# Shaping an antibody against a Psychroflexus DUF4286 protein

The surface this antibody Fv covered on the DUF4286 domain-containing protein from Psychroflexus comprised a lysine-rich helix, neighbouring strands and the loops beside them. Nothing was assayed: all structures and effects on binding were model predictions.

Target: MLIYNMTMNVDESIHLKWKQWLDESYIPSMLNTKKFSKALITQVMVNEEMGGITYSIQFTAPTESHLEAFQQVHKPKVESKFQQFKGKVVFFSSVLKVVSEH

Starting Fv: VH: QVQLLESGGKLVKPGGSLRLSCAASGFTFSNYAMIWIRQAPGKGLEWISYISSDSDQIIYADSLMGRFTISRDNAKNSLYLQMNSLRTEDTAVYYCARFGSLDIPGGGFVYTIDHWGQGTLVTVSS VL: DIVMTQSPLSLPVTPGEPASISCRSSQSLVGRMGINYLEWYLQKPGQSPQLLIYLVSNRYSGVPDRFSGSGSGTDFTLKISRVEAEDAGVYYCMQSTELPETFGGGTKVEIK

A model of the two together, with the target as the first chain:
């Protein structure tokens, strides 16, 4: 079981517009790929020195094959929409392996 | 290999209309946003129009004043620019270009213009 | 729109010598987390533009390490450590902070 994590640092000036887009467009688009079983949206509690508001959006991929299919088939199209926030949002992705849950 | 090939540039009279095409190959065209950029003879580069991968976001330079229409046909791997009410200042080489995602160290990425076509010359002259 | 200003307009260079091109923006290109959104393109004679450097200092695939970029905020520099004949052409900076992307007026590098 893998997690595709998308970290976004969002400028305060567009936070409301970005959050609406996240909920109404990005999350549905990612889940509609059928490569993720759930999405967890968290806010990262950081020092104000960097500015903006940081979110971690974690998508659970049931298998490595699901994540590979997403990256090859769906990722470029879904993530092309990030262009609208250029300069106001910084994007980082990582792949995490679930080691254990207690 | 990414290839972009513009066509349709020719001599037209002021007030005329012209449609440019850009044929794409070597990548999954439907996954990429596209741009038209022009270069007047001996001048710099001027952004014209942008279209998202599924055409749900379209943006024009204000200088066009509604005379140009960008469109795409993803089934044909083709980008289009319909130009109406042409003026002598529209004389330029017209390039299609692709927005690509480039990874940077540390796991981040950016979008920028990563590939350009060869260009097609439009001449507007009486 | 963000205005991009390049200098010099023309830069004659002796082969093997260094070259330096300046680009200035009308407003800061700093985005979130300190990232500066500036690209450099080269248009060789008779060719379309090609990407050299993205986000100030990252060389595009296949770009020789004699090309380097630096700067922040509103002031940016492209340097060529030892100019070669194939480096001739017009160099453009472009801001990629917001749409529409806007280009500098160009710097023509000529080999003497």
């Amino acid at each position: 079981m893998l997690i595709y994590n998308m970290t976004m640092n969002v400028d305060e000036s567009i936070h409301l517009k970005w959050k609406q887009w996240l909920d109404e467009s990005y999350i549905p688009s990612m889940l509609n790929t059928k490569k993720f079983s759930k999405a967890l949206i968290t806010q990262v509690m950081v020092n104000e020195e960097m500015g903006g508001i940081t979110y971690s959006i974690q998508f659970t991929a049931p298998t490595e094959s699901h994540l590979e299919a997403f990256q090859q088939v769906h990722k470029p199209k879904v993530e092309s929409k990030f262009q609208q926030f250029k300069g106001k949002v910084v994007f980082f992705s990582s792949v995490l392996k679930v080691v254990s849950e207690h | 290999q990414v290839q972009l090939l513009e066509s349709g540039g020719k001599l037209v009279k002021p007030g005329g209309s012209l449609r440019l095409s850009c044929a794409a190959s070597g990548f999954t065209f439907s996954n990429y946003a596209m741009i038209w950029i022009r270069q007047a003879p001996g001048k710099g580069l001027e952004w014209i129009s942008y279209i998202s991968s599924d055409s749900d976001q379209i943006i024009y330079a204000d200088s066009l004043m509604g005379r140009f229409t960008i469109s795409r046909d993803n089934a044909k791997n083709s980008l289009y620019l319909q130009m109406n009410s042409l003026r002598t200042e529209d004389t330029a080489v017209y390039y299609c270009a692709r927005f690509g995602s480039l990874d940077i160290p540390g796991g981040g990425f950016v979008y920028t213009i990563d590939h350009w076509g060869q260009g097609t010359l439009v001449t507007v002259s009486s | 729109d963000i205005v991009m200003t390049q200098s010099p307009l023309s830069l004659p260079v002796t082969p093997g010598e260094p070259a330096s091109i300046s680009c200035r923006s009308s407003q800061s290109l700093v985005g979130r987390m300190g990232i500066n959104y500036l690209e450099w393109y080269l248009q060789k004679p008779g060719q379309s533009p090609q990407l050299l450097i993205y986000l100030v200092s990252n060389r595009y695939s296949g770009v020789p390490d004699r090309f380097s970029g630096s700067g922040s905020g509103t002031d940016f520099t492209l340097k060529i450590s030892r100019v070669e004949a194939e480096d001739a052409g017009v160099y453009y900076c472009m801001q990629s902070t917001e749409l529409p992307e806007t280009f500098g007026g160009g710097t023509k590098v000529e080999i003497k």

Binder residues are marked HC (heavy chain) or LC (light chain) and numbered sequentially along each chain; unmarked residues are the target's. The template means the best design at the time.

## Round 1

Once F to E at HC position 99 and R to N at LC position 32 were made, the binder was predicted to grip more tightly than the starting design. HC E99 traded packing on Q83 for a backbone hydrogen bond to it and a salt bridge with K86. LC N32 gave up arginine's salt bridge with D11 but hydrogen-bonded to N9 and the K88 backbone. Both were carried forward, their separate contributions unknown.

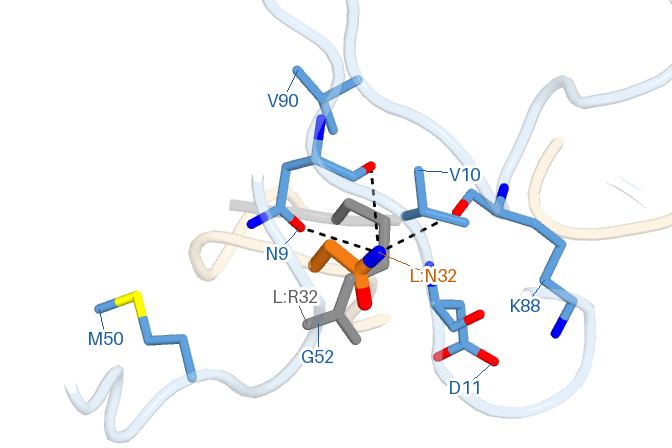
R to N at LC position 32 near N9, D11 and K88, with the old side chain gray, the new one orange and target residues blue. Each close-up shows one of several predicted models, with close polar atoms joined by dashes; the text goes by what most predictions agree on, which may be fewer bonds.

## Round 2

Relative to the template, Y to T at HC position 111 with N to Y at LC position 32 lowered predicted affinity. Threonine gained a backbone hydrogen bond to K86 but lost tyrosine's contacts with E79, F82 and Q83. LC Y32 packed on N9, V10, D11 and V90 without asparagine's hydrogen bonds. Either loss could have mattered.

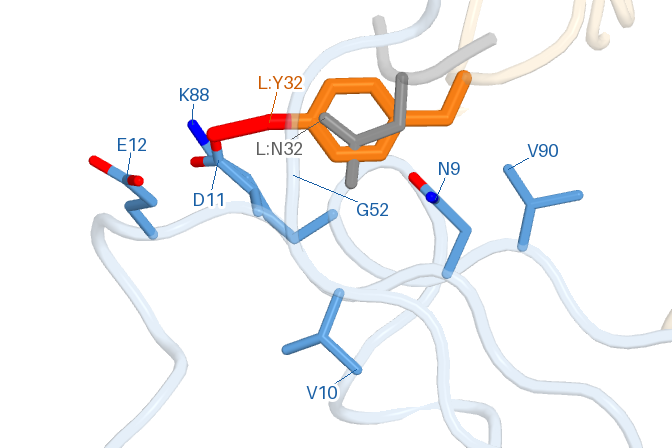
N to Y at LC position 32 near N9, V10, D11 and V90.

## Round 3

With D to Y at HC position 54 and E to L at HC position 99, the modelled interaction was undermined. The new side chains packed on K77 and Q83 respectively, but the salt bridges with K81 and K86 disappeared, probably a poor trade on so basic a surface.

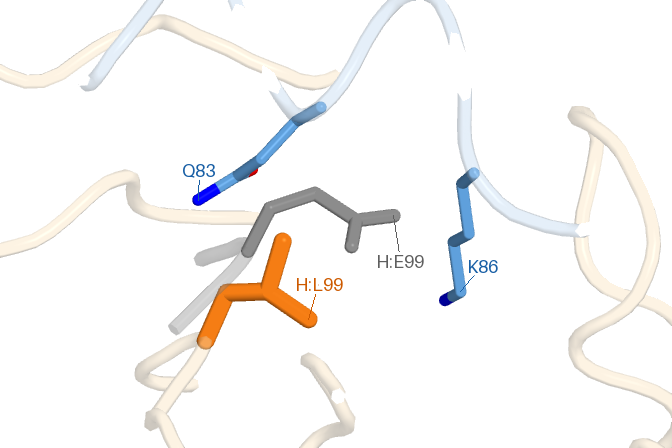
E to L at HC position 99 beside Q83 and K86.

## Round 4

After N to Y at LC position 32 alone, the expected grip was looser than the template's. Tyrosine hydrogen-bonded to D11 and packed on D11 and G51, but lost the bonds to N9 and the K88 backbone. A rigid ring apparently reached those polar partners less well.

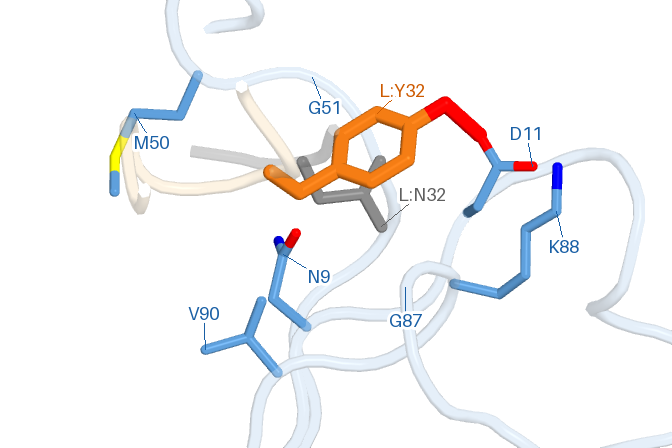
N to Y at LC position 32 near N9, D11, G51 and K88.

## Round 5

Together, A to M at HC position 33, G to Y at HC position 107 and S to G at LC position 96 reduced predicted affinity. Methionine added S80 to alanine's contact with Q83, while the other two positions only grazed the target before and after. HC F109 shifted its packing from F82 to E79, but no clear cause emerged.

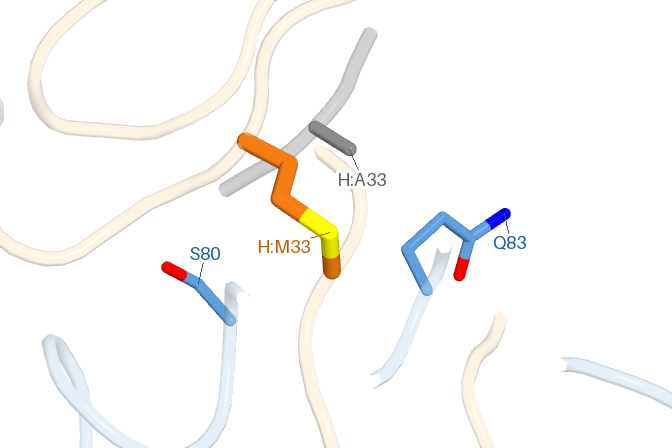
A to M at HC position 33 beside S80 and Q83.

## Round 6

Following E to Y at HC position 99 and N to W at LC position 32, the predicted interaction was severely weakened. The complex could not be modelled reliably, so the new contacts were unknown. Large aromatics had replaced the template's polar partners for K86 and N9.

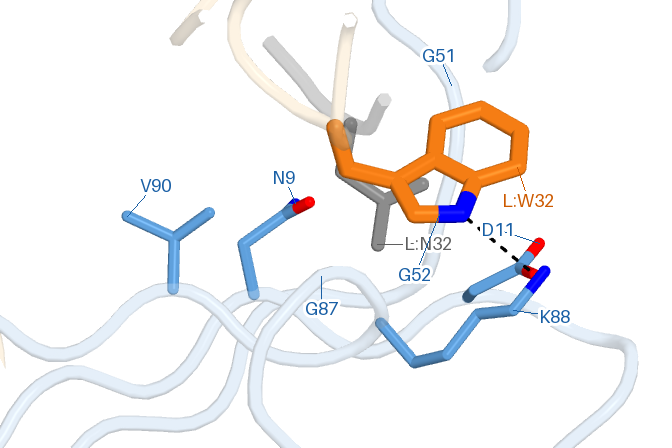
N to W at LC position 32 near N9, D11 and K88.

## Round 7

With D to W at HC position 54 and S to D at LC position 96 in place, the binder was expected to hold more loosely. Tryptophan packed on K77 and forfeited the K81 salt bridge. LC D96 turned a marginal contact into a salt bridge with K86, which apparently did not compensate.

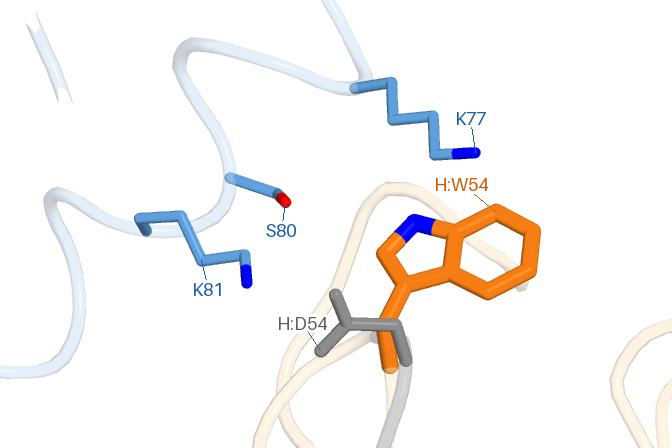
D to W at HC position 54 near K77, S80 and K81.

## Round 8

Against the template, G to S at HC position 108 with Y to L at HC position 111 raised predicted affinity. Where glycine had made little contact, serine hydrogen-bonded to the F91 backbone and packed on F92. Leucine lost tyrosine's hydrogen bond to E79 but packed on E79, S80, F82 and Q83, suggesting a snug fit along the helix, and its backbone bonded to K86. HC D54 gained a salt bridge with K77, while HC E99 lost its bridge with K86. Both mutations entered the template.

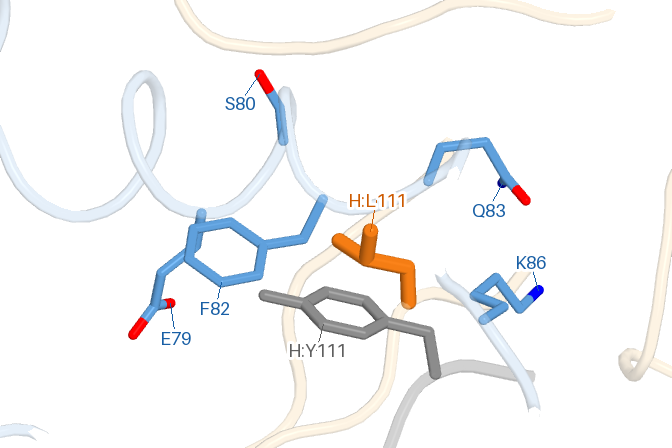
Y to L at HC position 111 among E79, S80, F82, Q83 and K86.

## Round 9

The modelled interaction suffered greatly from Y to F at HC position 50 and S to F at HC position 101. HC F50 still packed on Q83. HC F101 stayed against E79 but could not supply serine's hydrogen bond, and HC D54 lost its bridge with K77. Burying acidic E79 beside a ring may have been costly, though these contacts hardly explained so large a drop.

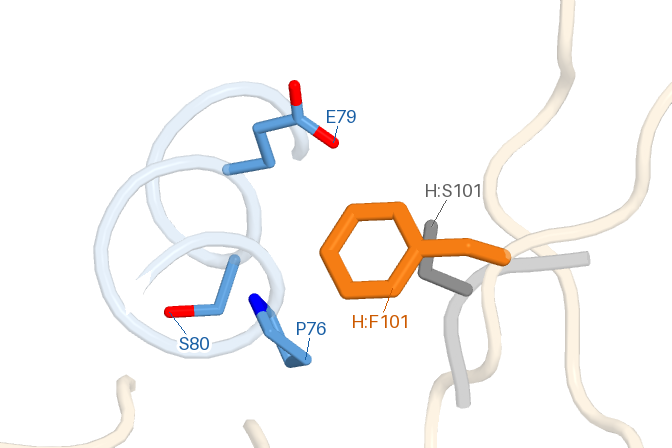
S to F at HC position 101 near P76, E79 and S80.

## Round 10

Once N to R at LC position 32, I to V at LC position 35 and T to L at LC position 97 were introduced, the predicted grip tightened. Arginine kept bonds to N9 and G87, recovered the D11 salt bridge and reached the M50 and G51 backbone. Valine drew back from V90, and LC position 97 remained peripheral. Arginine seemed the likeliest contributor, although it was not isolated and the design had improved without it in round 1. All three were kept.

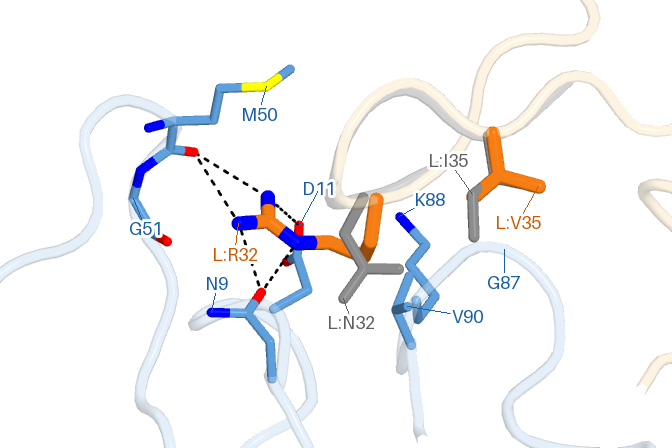
N to R at LC position 32 and I to V at LC position 35 near N9, D11, M50 and V90.

## Round 11

Compared with the template, L to A at HC position 111 lowered computed affinity. Alanine retained Q83 and the backbone bond to K86 but no longer reached E79, S80 or F82. This single mutation suggested that leucine's packing mattered.

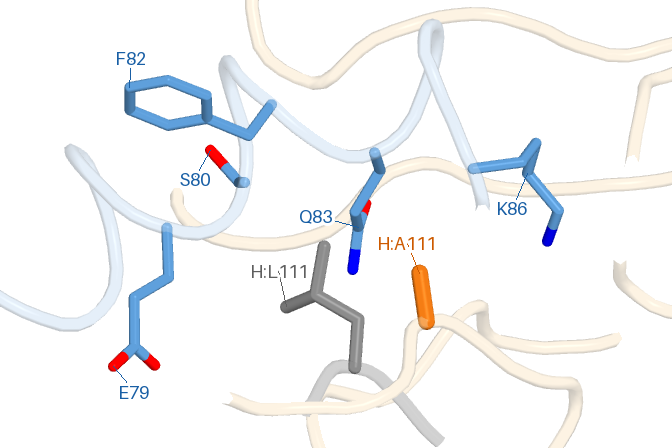
L to A at HC position 111 among E79, S80, F82 and Q83.

## Round 12

With M to G at LC position 33, the predicted interaction was reinforced. Methionine had packed on N9 and V90, whereas glycine only brushed M50 and V90. The contacts did not explain the gain; perhaps the loop settled more easily beside LC R32. Glycine joined the template.

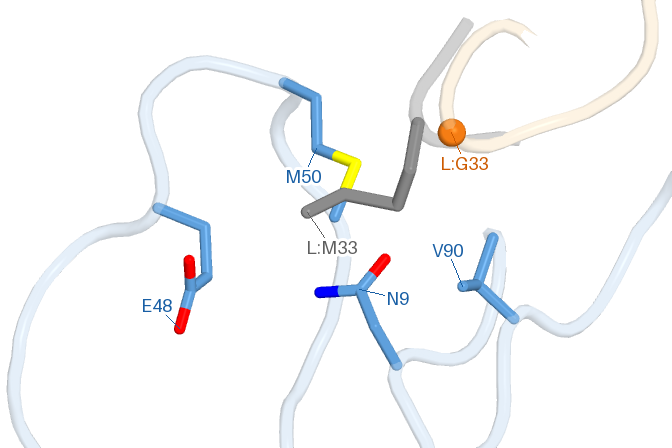
M to G at LC position 33 near N9, M50 and V90.

## Round 13

After L to F at HC position 111 and G to R at LC position 31, the binder was expected to grip far more loosely. Phenylalanine kept leucine's contacts except S80, and arginine, like glycine, scarcely met the target. HC S30 and HC D54 lost their bonds to K77, and HC Y32 left P76. Added bulk may have displaced the binder along the helix, but neither mutation could be singled out.

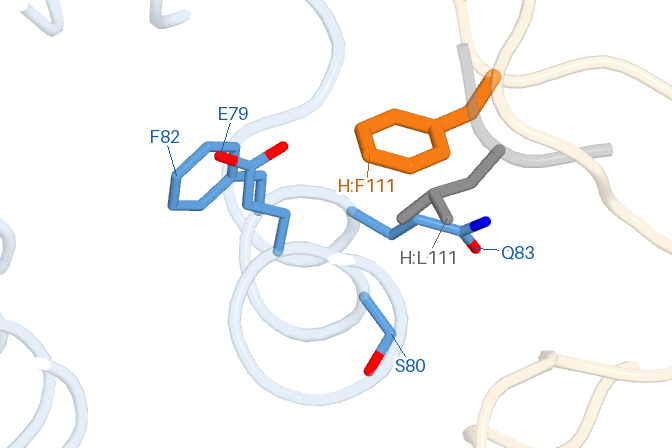
L to F at HC position 111 among E79, S80, F82 and Q83.

## Round 14

Reverting S to G at HC position 108 and R to N at LC position 32 took predicted affinity below the template's. Glycine lost the hydrogen bond to F91 and the packing on F91 and F92. Asparagine still bonded to N9 but gave up the D11 salt bridge and the M50 and G51 backbone. Both losses plausibly contributed.

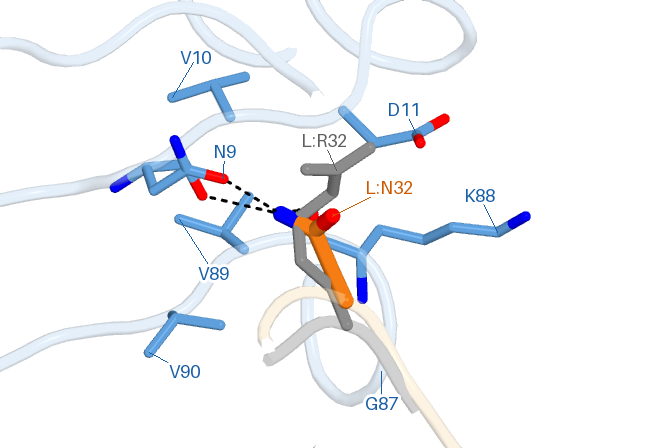
R to N at LC position 32 near N9, D11, K88 and V90.

## Round 15

The modelled interaction was essentially undisturbed by F to W at HC position 109 and R to K at LC position 32. Tryptophan kept E79, F82 and F91 and added M6. Lysine preserved bonds to N9, M50 and G87 but lost the D11 bridge and the G51 bond. Both may have been tolerated, or their effects cancelled. The template stayed unchanged.

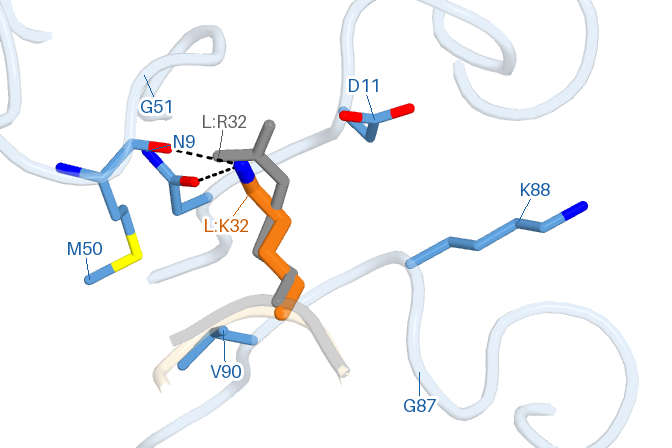
R to K at LC position 32 near N9, D11, M50 and G87.

## Round 16

With N to E at HC position 31, E to S at HC position 99 and L to Q at LC position 99, the predicted grip loosened. HC E31 kept packing on K77 and added a backbone hydrogen bond. HC position 99 still only skimmed Q83, and LC position 99 still packed on it. Elsewhere, HC S30 lost its bond to K77 and HC D56 its salt bridge with K81, possibly explaining the decline.

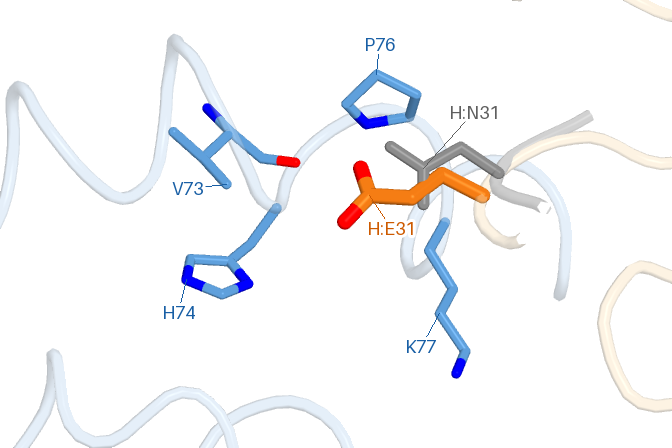
N to E at HC position 31 near V73, P76 and K77.

## What this target wants

The best design came from round 12, with a confidently modelled interface and far stronger predicted binding than the start. It carried HC E99, HC S108, HC L111, LC G33, LC V35 and LC L97, with LC R32 restored.

Final Fv: VH: QVQLLESGGKLVKPGGSLRLSCAASGFTFSNYAMIWIRQAPGKGLEWISYISSDSDQIIYADSLMGRFTISRDNAKNSLYLQMNSLRTEDTAVYYCAREGSLDIPGGSFVLTIDHWGQGTLVTVSS VL: DIVMTQSPLSLPVTPGEPASISCRSSQSLVGRGGVNYLEWYLQKPGQSPQLLIYLVSNRYSGVPDRFSGSGSGTDFTLKISRVEAEDAGVYYCMQSLELPETFGGGTKVEIK

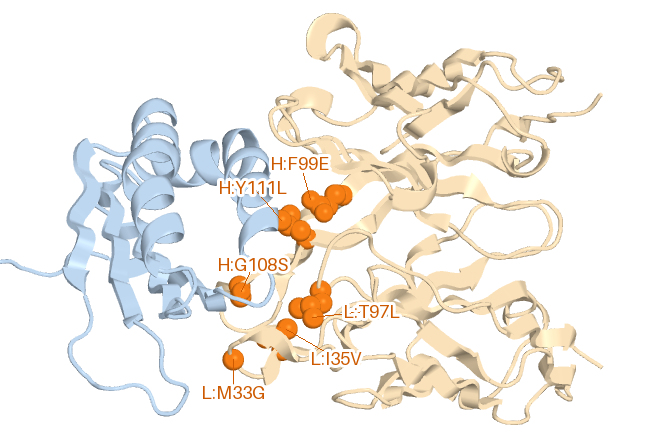
The final complex, with the target pale blue, the binder pale orange and side chains differing from the start as orange spheres.

The predictions favored acids facing the lysines: HC D54 and HC D56 at K81, HC D54 also at K77, and LC E101 at K86. Glutamate was favored at HC position 99, although its salt bridge did not persist. Along the helix they favored a medium aliphatic side chain at HC position 111, an aromatic at HC position 109 against F82 and F91, and a small hydroxyl at HC position 101 for E79. Serine at HC position 108 suited the F91 backbone. Around N9 and D11, they favored a flexible hydrogen-bond donor at LC position 32, arginine in the best design, with glycine next door.

The predictions argued against tyrosine at LC position 32 and alanine at HC position 111. Less certainly, since these came with other mutations, they disfavored introducing aromatics at HC positions 54, 99, 101 and 111, or tryptophan at LC position 32.